The site on the head decoration protein poses an awkward chemical problem: it is built largely from loops rich in threonine, alanine and glycine. With few large hydrophobic side chains to grip, a binder has to work with hydroxyls, methyl groups and exposed backbone.

Target sequence: MANVFGTGLEVLHNLDYDAISITVDASTAGTVTENGRKILKAGTILKGVDGSIFNDRDQLATQTTGASGDVDGILLSDIDLTDGNATAALVYRGTVRADRLPAGNAPANVQTKLKHIQFVNGI

Starting minibinder, 88 residues: QSRREYFRSQPDRPLRILSEMADYFMNAYEYMMRVGKPNEEFAVLLDEFEDLFLRYARSGSKRDKRRAIRFLDRNFDRMMDAIEEAMQ

The predicted pose of the binder on its target:
């Protein structure tokens, strides 16, 4: 079966990546409404609500610009938060298409903080 | 109605309205980046607001709500001005 666009495959350059399972806080900023549903889009930059998710995997994850504080990874696939928190994959190692992220780019400070992700453009 | 007027017309600033504001601010930031008008000051303010509103969302406390509202009292107009300028 062919993949549906809007999955993590649009933001990953290839399938050589590592991810962990996390729970995204439904109160996160950065959601959009699609067909009446509250959606957080693949490529959203994530952190833990109380600091780095890697120091406490039980905390919820939320969106960040990366301008201050921790940056832990990138949301692999669109998730639906309409009915509350949702489980998601947080990519922390791999090759990511920066021009395919929701902001159309990854700021330099985000790239510096995500030490195990190679950001590429135009591919 | 403009987004500035919509948000100002909300009489109680419940968690739902703060969440809508956070979403609007983040989507505006992504727009700024996409059109080549990055704004680091706005990004810092947005992250600070999000931290305050999420703290309130978890605790439900009057203190945390007051801190989020105080942040908006200080910064909302400046943030809206930045968004409106970016859309010109």
């Amino acid at each position: 079966m062919a993949n549906v666009f809007g999955t993590g495959l649009e933001v990953l350059h290839n399938l050589d990546y590592d991810a962990i399972s996390i729970t995204v806080d439904a109160s996160t900023a950065g959601t959009v409404t699609e067909n009446g549903r509250k959606i957080l889009k693949a490529g959203t930059i994530l952190k833990g609500v109380d600091g780095s998710i890697f120091n406490d995997r039980d905390q919820l994850a939320t969106q960040t610009t990366g301008a201050s504080g921790d940056v832990d990874g990138i949301l692999l696939s669109d998730i639906d938060l309409t009915d509350g928190n949702a489980t998601a994959a947080l990519v922390y190692r791999g090759t990511v298409r920066a021009d395919r992220l929701p902001a159309g780019n990854a700021p330099a400070n985000v790239q510096t903080k995500l030490k195990h992700i190679q950001f590429v453009n135009g591919i | 109605q403009s987004r500035r007027e919509y948000f100002r017309s909300q009489p109680d600033r419940p968690l739902r309205i703060l969440s809508e504001m956070a979403d609007y601010f983040m989507n505006a930031y992504e727009y700024m980046m996409r059109v080549g008008k990055p704004n680091e000051e706005f990004a810092v303010l947005l992250d600070e607001f999000e931290d305050l509103f999420l703290r309130y969302a978890r605790s439900g406390s009057k203190r945390d709500k007051r801190r989020a509202i105080r942040f908006l009292d200080r910064n909302f107009d400046r943030m809206m001005d930045a968004i409106e300028e970016a859309m010109q």

All structures and binding effects described here are computed, and none has been measured. Each design is made from the best one so far, called the parent, and compared with it. Residues belong to the binder unless marked as the target's.

## Design 1: I69R

I69, in helix 4, has no steady contact with the target. The swap to arginine is predicted to be neutral, and the parent stays. R69 makes no lasting contact either, which probably explains the indifference.

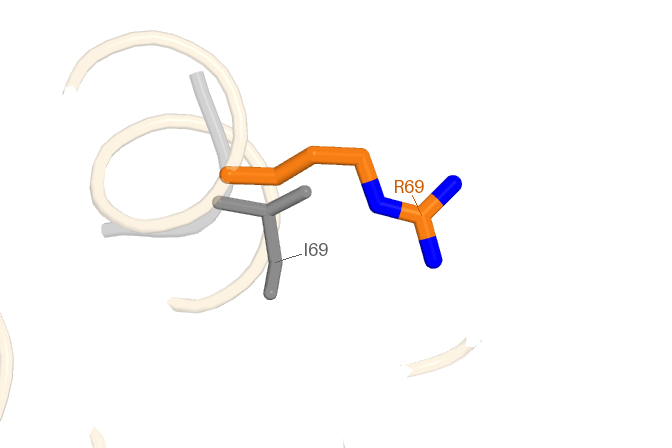
I69R, with no target residue nearby; close-ups show old side chains in gray, new ones in orange and target residues in blue. Each close-up shows one of several predicted models, with close polar atoms joined by dashes; a bond that most other predictions lack is treated as absent in the text.

## Design 2: L46D

L46, in helix 3, rests against target T65. With aspartate here, computed binding drops sharply, and no reliable bound arrangement emerges. Burying a charge where leucine covered the threonine is probably costly.

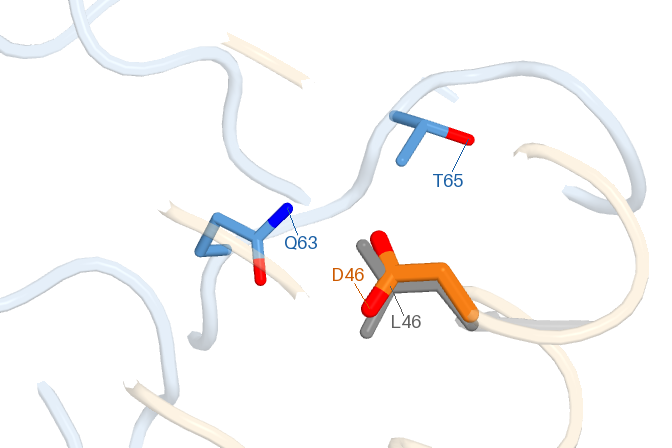
L46D overlaid on the parent's pose, with target Q63 and T65.

## Design 3: L15R

L15, in helix 2, does not consistently reach the target. Arginine is predicted to be beneficial, and L15R is carried forward. R15 hydrogen-bonds to target S27, while E50 gains a bond to target T28. A longer side chain with a polar tip seems to recruit a partner unavailable to leucine.

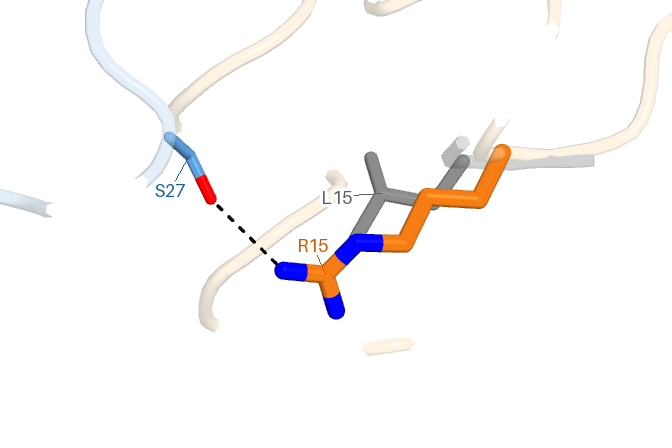
L15R beside target S27.

## Design 4: R34F

R34, in helix 2, hydrogen-bonds to the backbone of target P102 and lies against target A103. Phenylalanine is predicted to destabilize the complex severely. The binder's placement becomes uncertain, plausibly because the ring cannot donate a hydrogen bond.

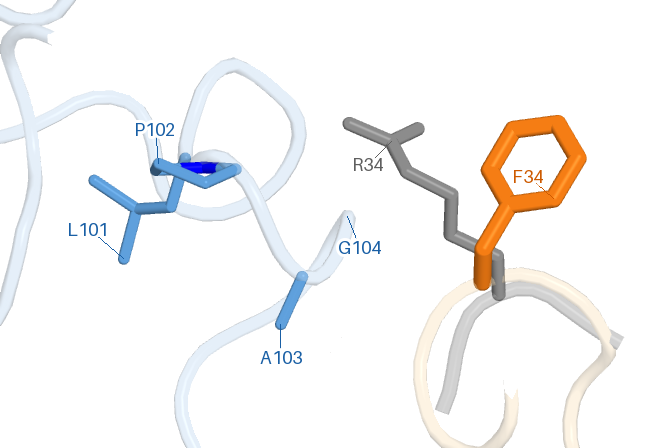
R34F on the parent's pose, with target L101 through G104.

## Design 5: D47L

D47, in helix 3, hydrogen-bonds to target T64 and T65 and to the target backbone at T65 and A67. The leucine variant is expected to be a far weaker binder. It finds no convincing pose, probably because leucine, although similar in size, cannot accept any of these bonds.

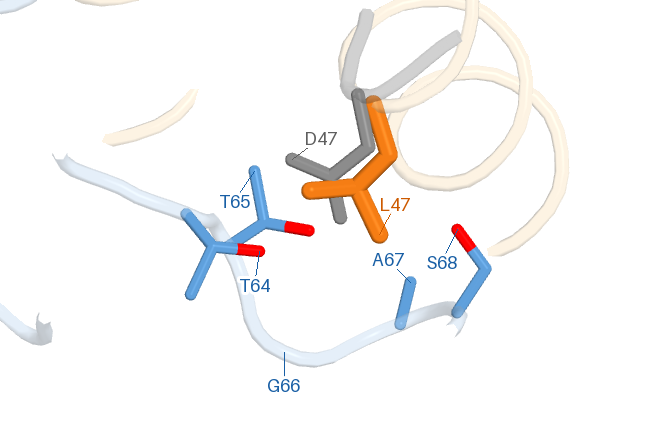
D47L on the parent's pose, with target T64 through S68.

## Design 6: Y29S

Y29, in helix 2, leans on target T65. Shortening it to serine is predicted to be strongly deleterious, and the complex is poorly defined. A small hydroxyl side chain apparently cannot replace the ring's packing.

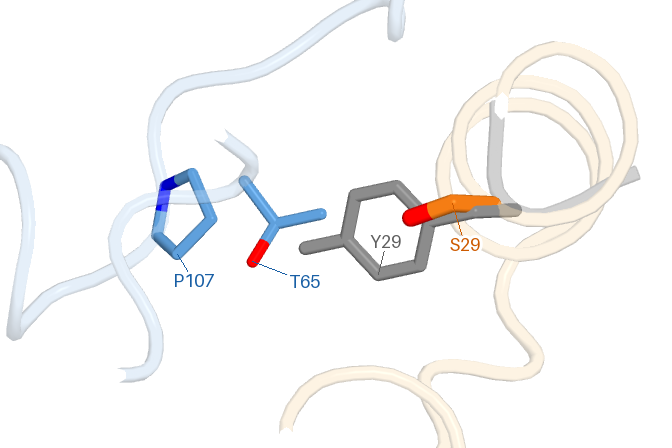
Y29S on the parent's pose, with target T65 and P107.

## Design 7: M26L/E40K

M26, in helix 2, spans target A29, G30, Q63 and T65, whereas E40, in helix 3, only grazes target A67. Computed binding falls steeply for the pair, leaving no dependable pose. Branched leucine may fit less well than flexible methionine, but the charge reversal could also contribute.

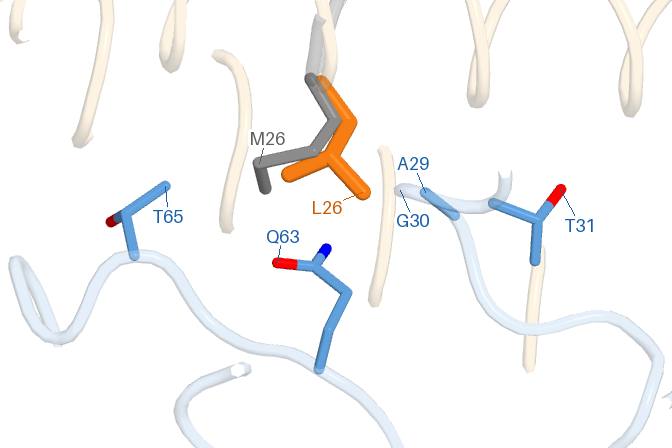
M26L on the parent's pose, with target A29, G30, Q63 and T65.

## Design 8: D47L/D51Y

D47 bonds to the loop around target T65, and D51, one helical turn away, forms a salt bridge with target K47. Together the swaps are predicted to be highly deleterious, and no clear binding mode remains. D47L was very damaging alone, so the effect of D51Y cannot be separated.

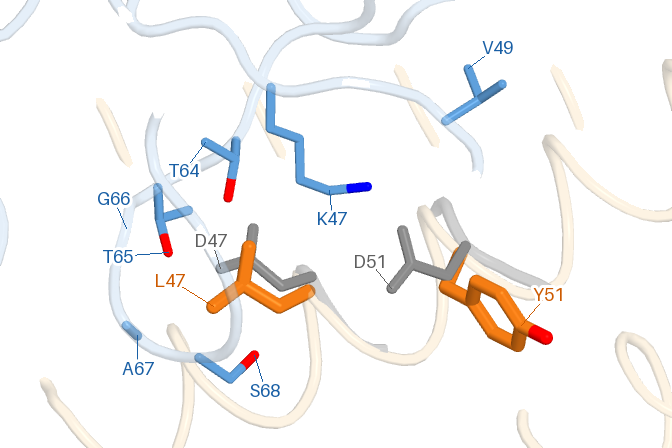
D47L/D51Y on the parent's pose, with target K47 and T64 through S68.

## Design 9: Y29F

This swap removes only the hydroxyl from Y29, which contacts target T65. Computed binding goes down. F29 still meets that threonine, but M26 no longer does, suggesting that the hydroxyl helps position the surrounding packing.

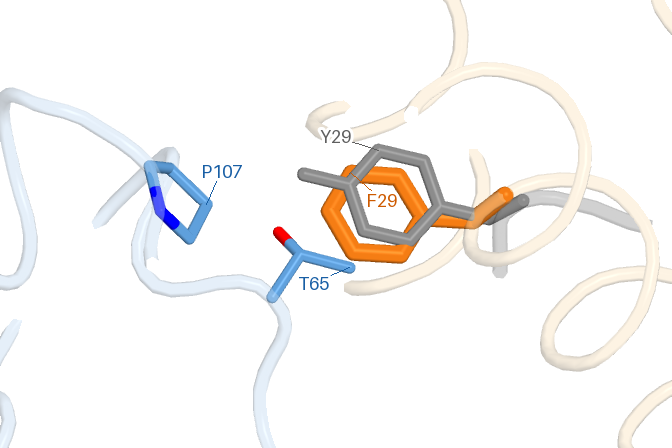
Y29F with target T65 and P107.

## Design 10: D23S

D23, in helix 2, hydrogen-bonds to the target backbone at G30 and T31 and to that threonine's side chain. Serine is predicted to destabilize the complex greatly. The binder cannot be placed reliably, perhaps because serine is too short to reproduce the carboxylate's bonds.

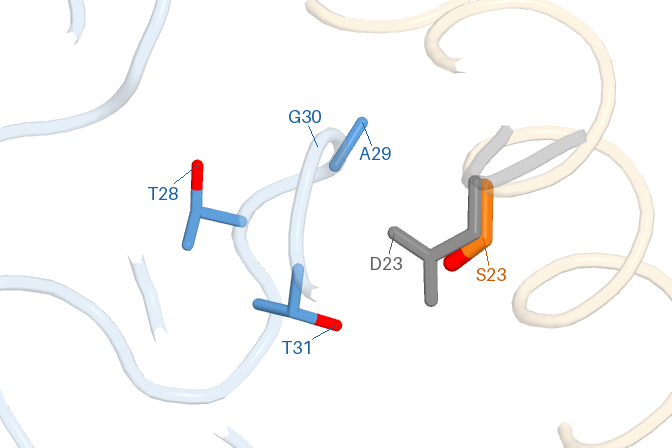
D23S on the parent's pose, with target T28 through T31.

## Design 11: P14D/E50V

P14 sits in a loop without steady target contact. E50, in helix 3, hydrogen-bonds to target T28, T62 and the backbone of target A29. The pair is predicted to stabilize the complex, and this design becomes the parent. V50 keeps only the packing against target A29, and D14 remains uninvolved. Avoiding a partly buried charge may outweigh the lost bonds, though neither swap is tested alone.

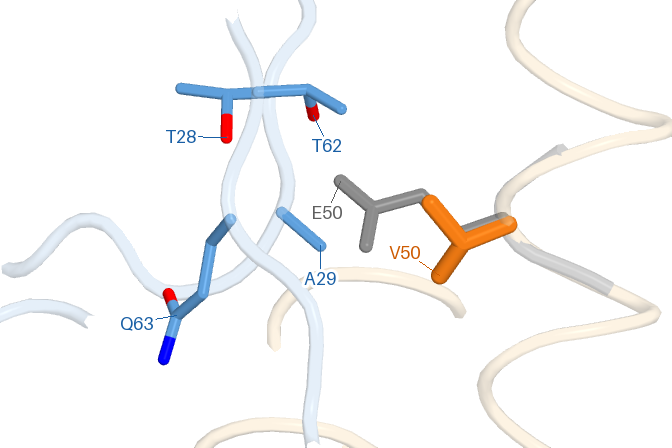
E50V with target T28, A29, T62 and Q63.

## Design 12: D23H/Y29F

D23 bonds to target G30 and T31, while Y29 adjoins target T65. This variant is expected to be a weaker binder. H23 hydrogen-bonds to target T28 and T31, and F29 keeps its contact. Elsewhere, D47 gains a bond to the target backbone, while N27 and R34 each lose one. Y29F was unfavorable in an earlier parent, so histidine need not be the cause.

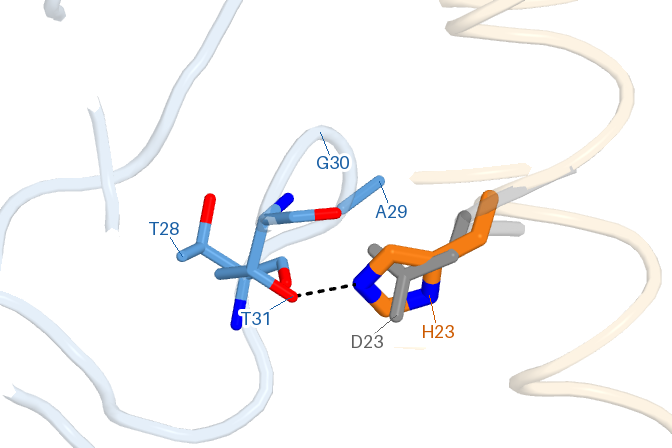
D23H with target T28 through T31.

## Design 13: K65L

K65, in helix 4, makes no persistent target contact. Leucine lowers computed binding by a wide margin. L65 also stays off the target, yet R15 loses its bond to target S27, and N27 its bond to the backbone of target T31. Local contacts do not explain this distant effect.

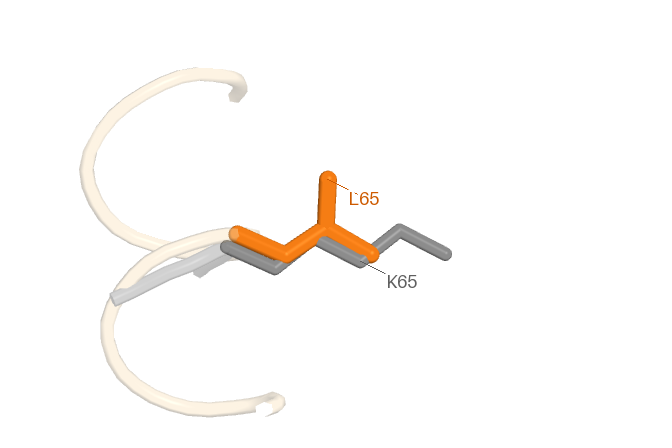
K65L, with no target residue close enough to draw.

## Design 14: E40Y

E40 brushes target A67 and N109. Tyrosine leaves computed binding essentially unchanged and is not kept. Y40 lies against target A67 and hydrogen-bonds to its backbone, but these peripheral contacts appear to bring no net gain.

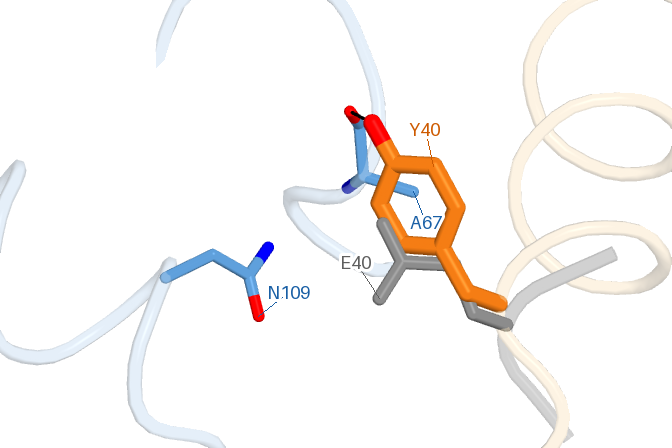
E40Y with target A67 and N109.

## Design 15: D23L/M33W

D23 bonds to target G30 and T31, and M33, further along helix 2, contacts target A103 and P107. A much weaker binder is expected from the double swap, which yields no trustworthy pose. Leucine's inability to form side-chain hydrogen bonds, tryptophan's bulk, or both could be responsible.

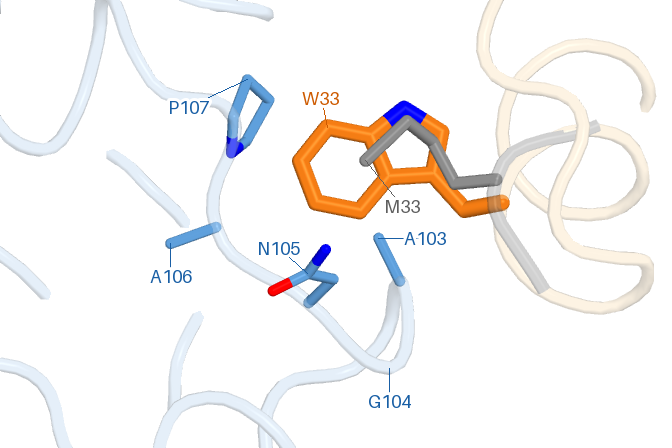
M33W on the parent's pose, with target A103 through P107.

## Design 16: R34Y

In the current parent, R34 hydrogen-bonds to the target backbone at L101 and P102. Tyrosine is predicted to be deleterious. Y34 loses those bonds and only skims target A103. As with phenylalanine, a ring seems a poor substitute for arginine's flexible reach toward backbone carbonyls.

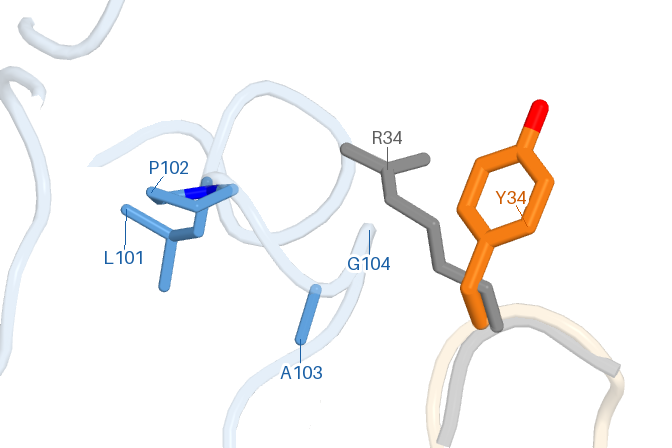
R34Y with target L101 through G104.

## Design 17: E30L

E30, in helix 2, hydrogen-bonds to target Q63 and touches target A103. With leucine, computed binding goes up, and the swap joins the parent. L30 nestles against target P102 and A103, a nonpolar patch that probably suits it better than a carboxylate. N27 gains packing against target G30, and R34 trades its bond to target L101 for a backbone-to-backbone bond with target A103.

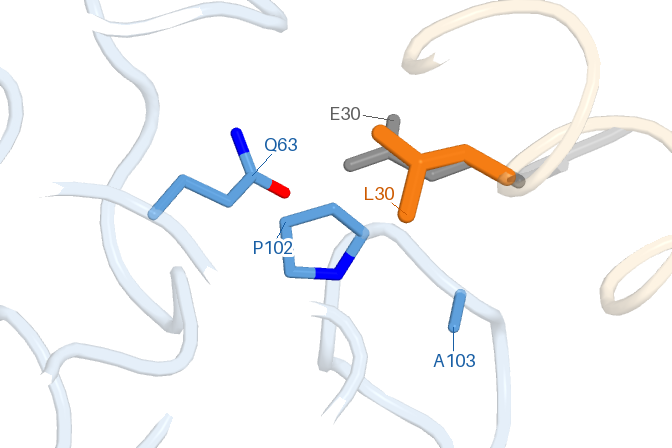
E30L with target Q63, P102 and A103.

## Design 18: L30F/L46R

L30 covers target P102 and A103, and L46 flanks target T65. The combination is predicted to be severely destabilizing, and the bound geometry is unresolved. Phenylalanine may be too bulky, or arginine may repeat the charge problem suspected for L46D.

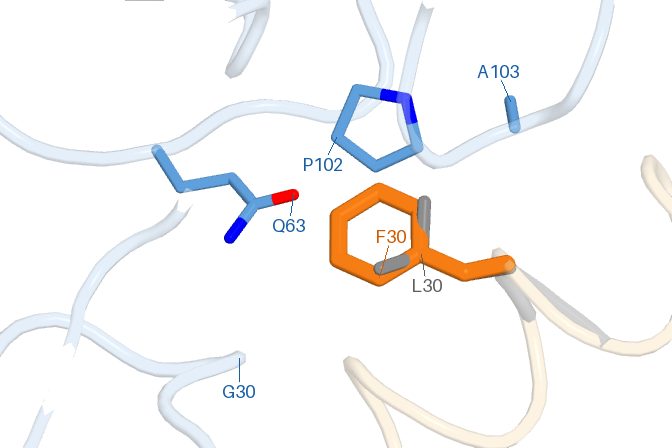
L30F on the parent's pose, with target G30, Q63, P102 and A103.

## Design 19: Y29S/R34Y

Y29 contacts target T65, while R34 bonds to the target backbone at P102 and A103. Computed binding goes far down. S29 scarcely reaches target T65, and Y34 retains only packing against target A103. L30 also parts from target P102, and F53 from target S27. Each swap was unfavorable alone, so both probably contribute.

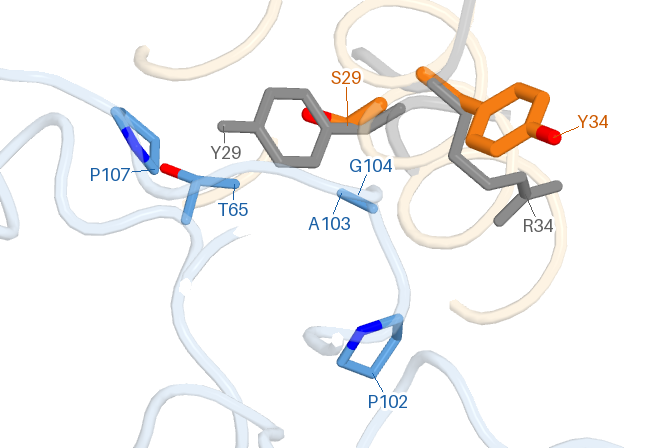
Y29S/R34Y with target T65, P102, A103 and P107.

## What the predictions favor

The best overall is design 17, which carries P14D/L15R/E30L/E50V. It has a confidently modelled interface and is expected to be a far stronger binder than the starting design.

Final sequence: QSRREYFRSQPDRDRRILSEMADYFMNAYLYMMRVGKPNEEFAVLLDEFVDLFLRYARSGSKRDKRRAIRFLDRNFDRMMDAIEEAMQ

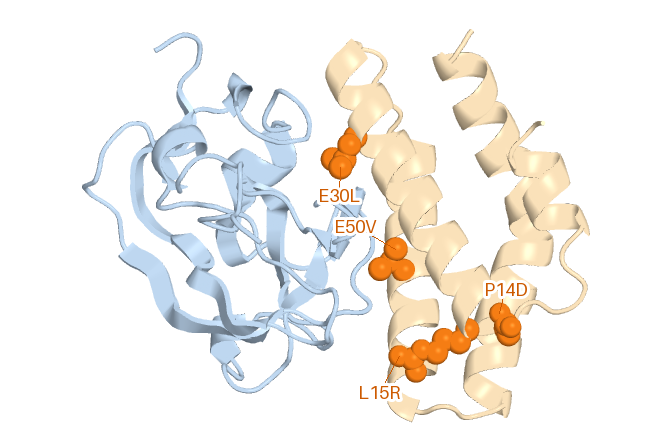
The final complex, with the target in pale blue, the binder in pale orange and side chains that differ from the start as orange spheres.

The predictions favor polar anchors on helices 2 and 3 that bond to the target's loops: aspartate at 23 for target G30 and T31, aspartate at 47 for target T64, T65 and A67, and arginine at 34 for the backbone of target P102. Arginine at 15 extends the interface to target S27. D51 and R58 form salt bridges with target K47 and D50, respectively, although their individual value is untested.

Between these anchors, the models prefer uncharged packing. M26, Y29 and L46 surround target T65, with tyrosine preferred over phenylalanine and especially serine at 29. L30 and M33 cover target P102, A103 and P107, and valine at 50, introduced together with P14D, meets target A29.

The predictions argue against replacing the aspartate anchors, putting an aromatic ring at 34, shrinking Y29 or placing a charge at 46. They also favor keeping lysine over leucine at binder position 65, even though it lies outside the interface.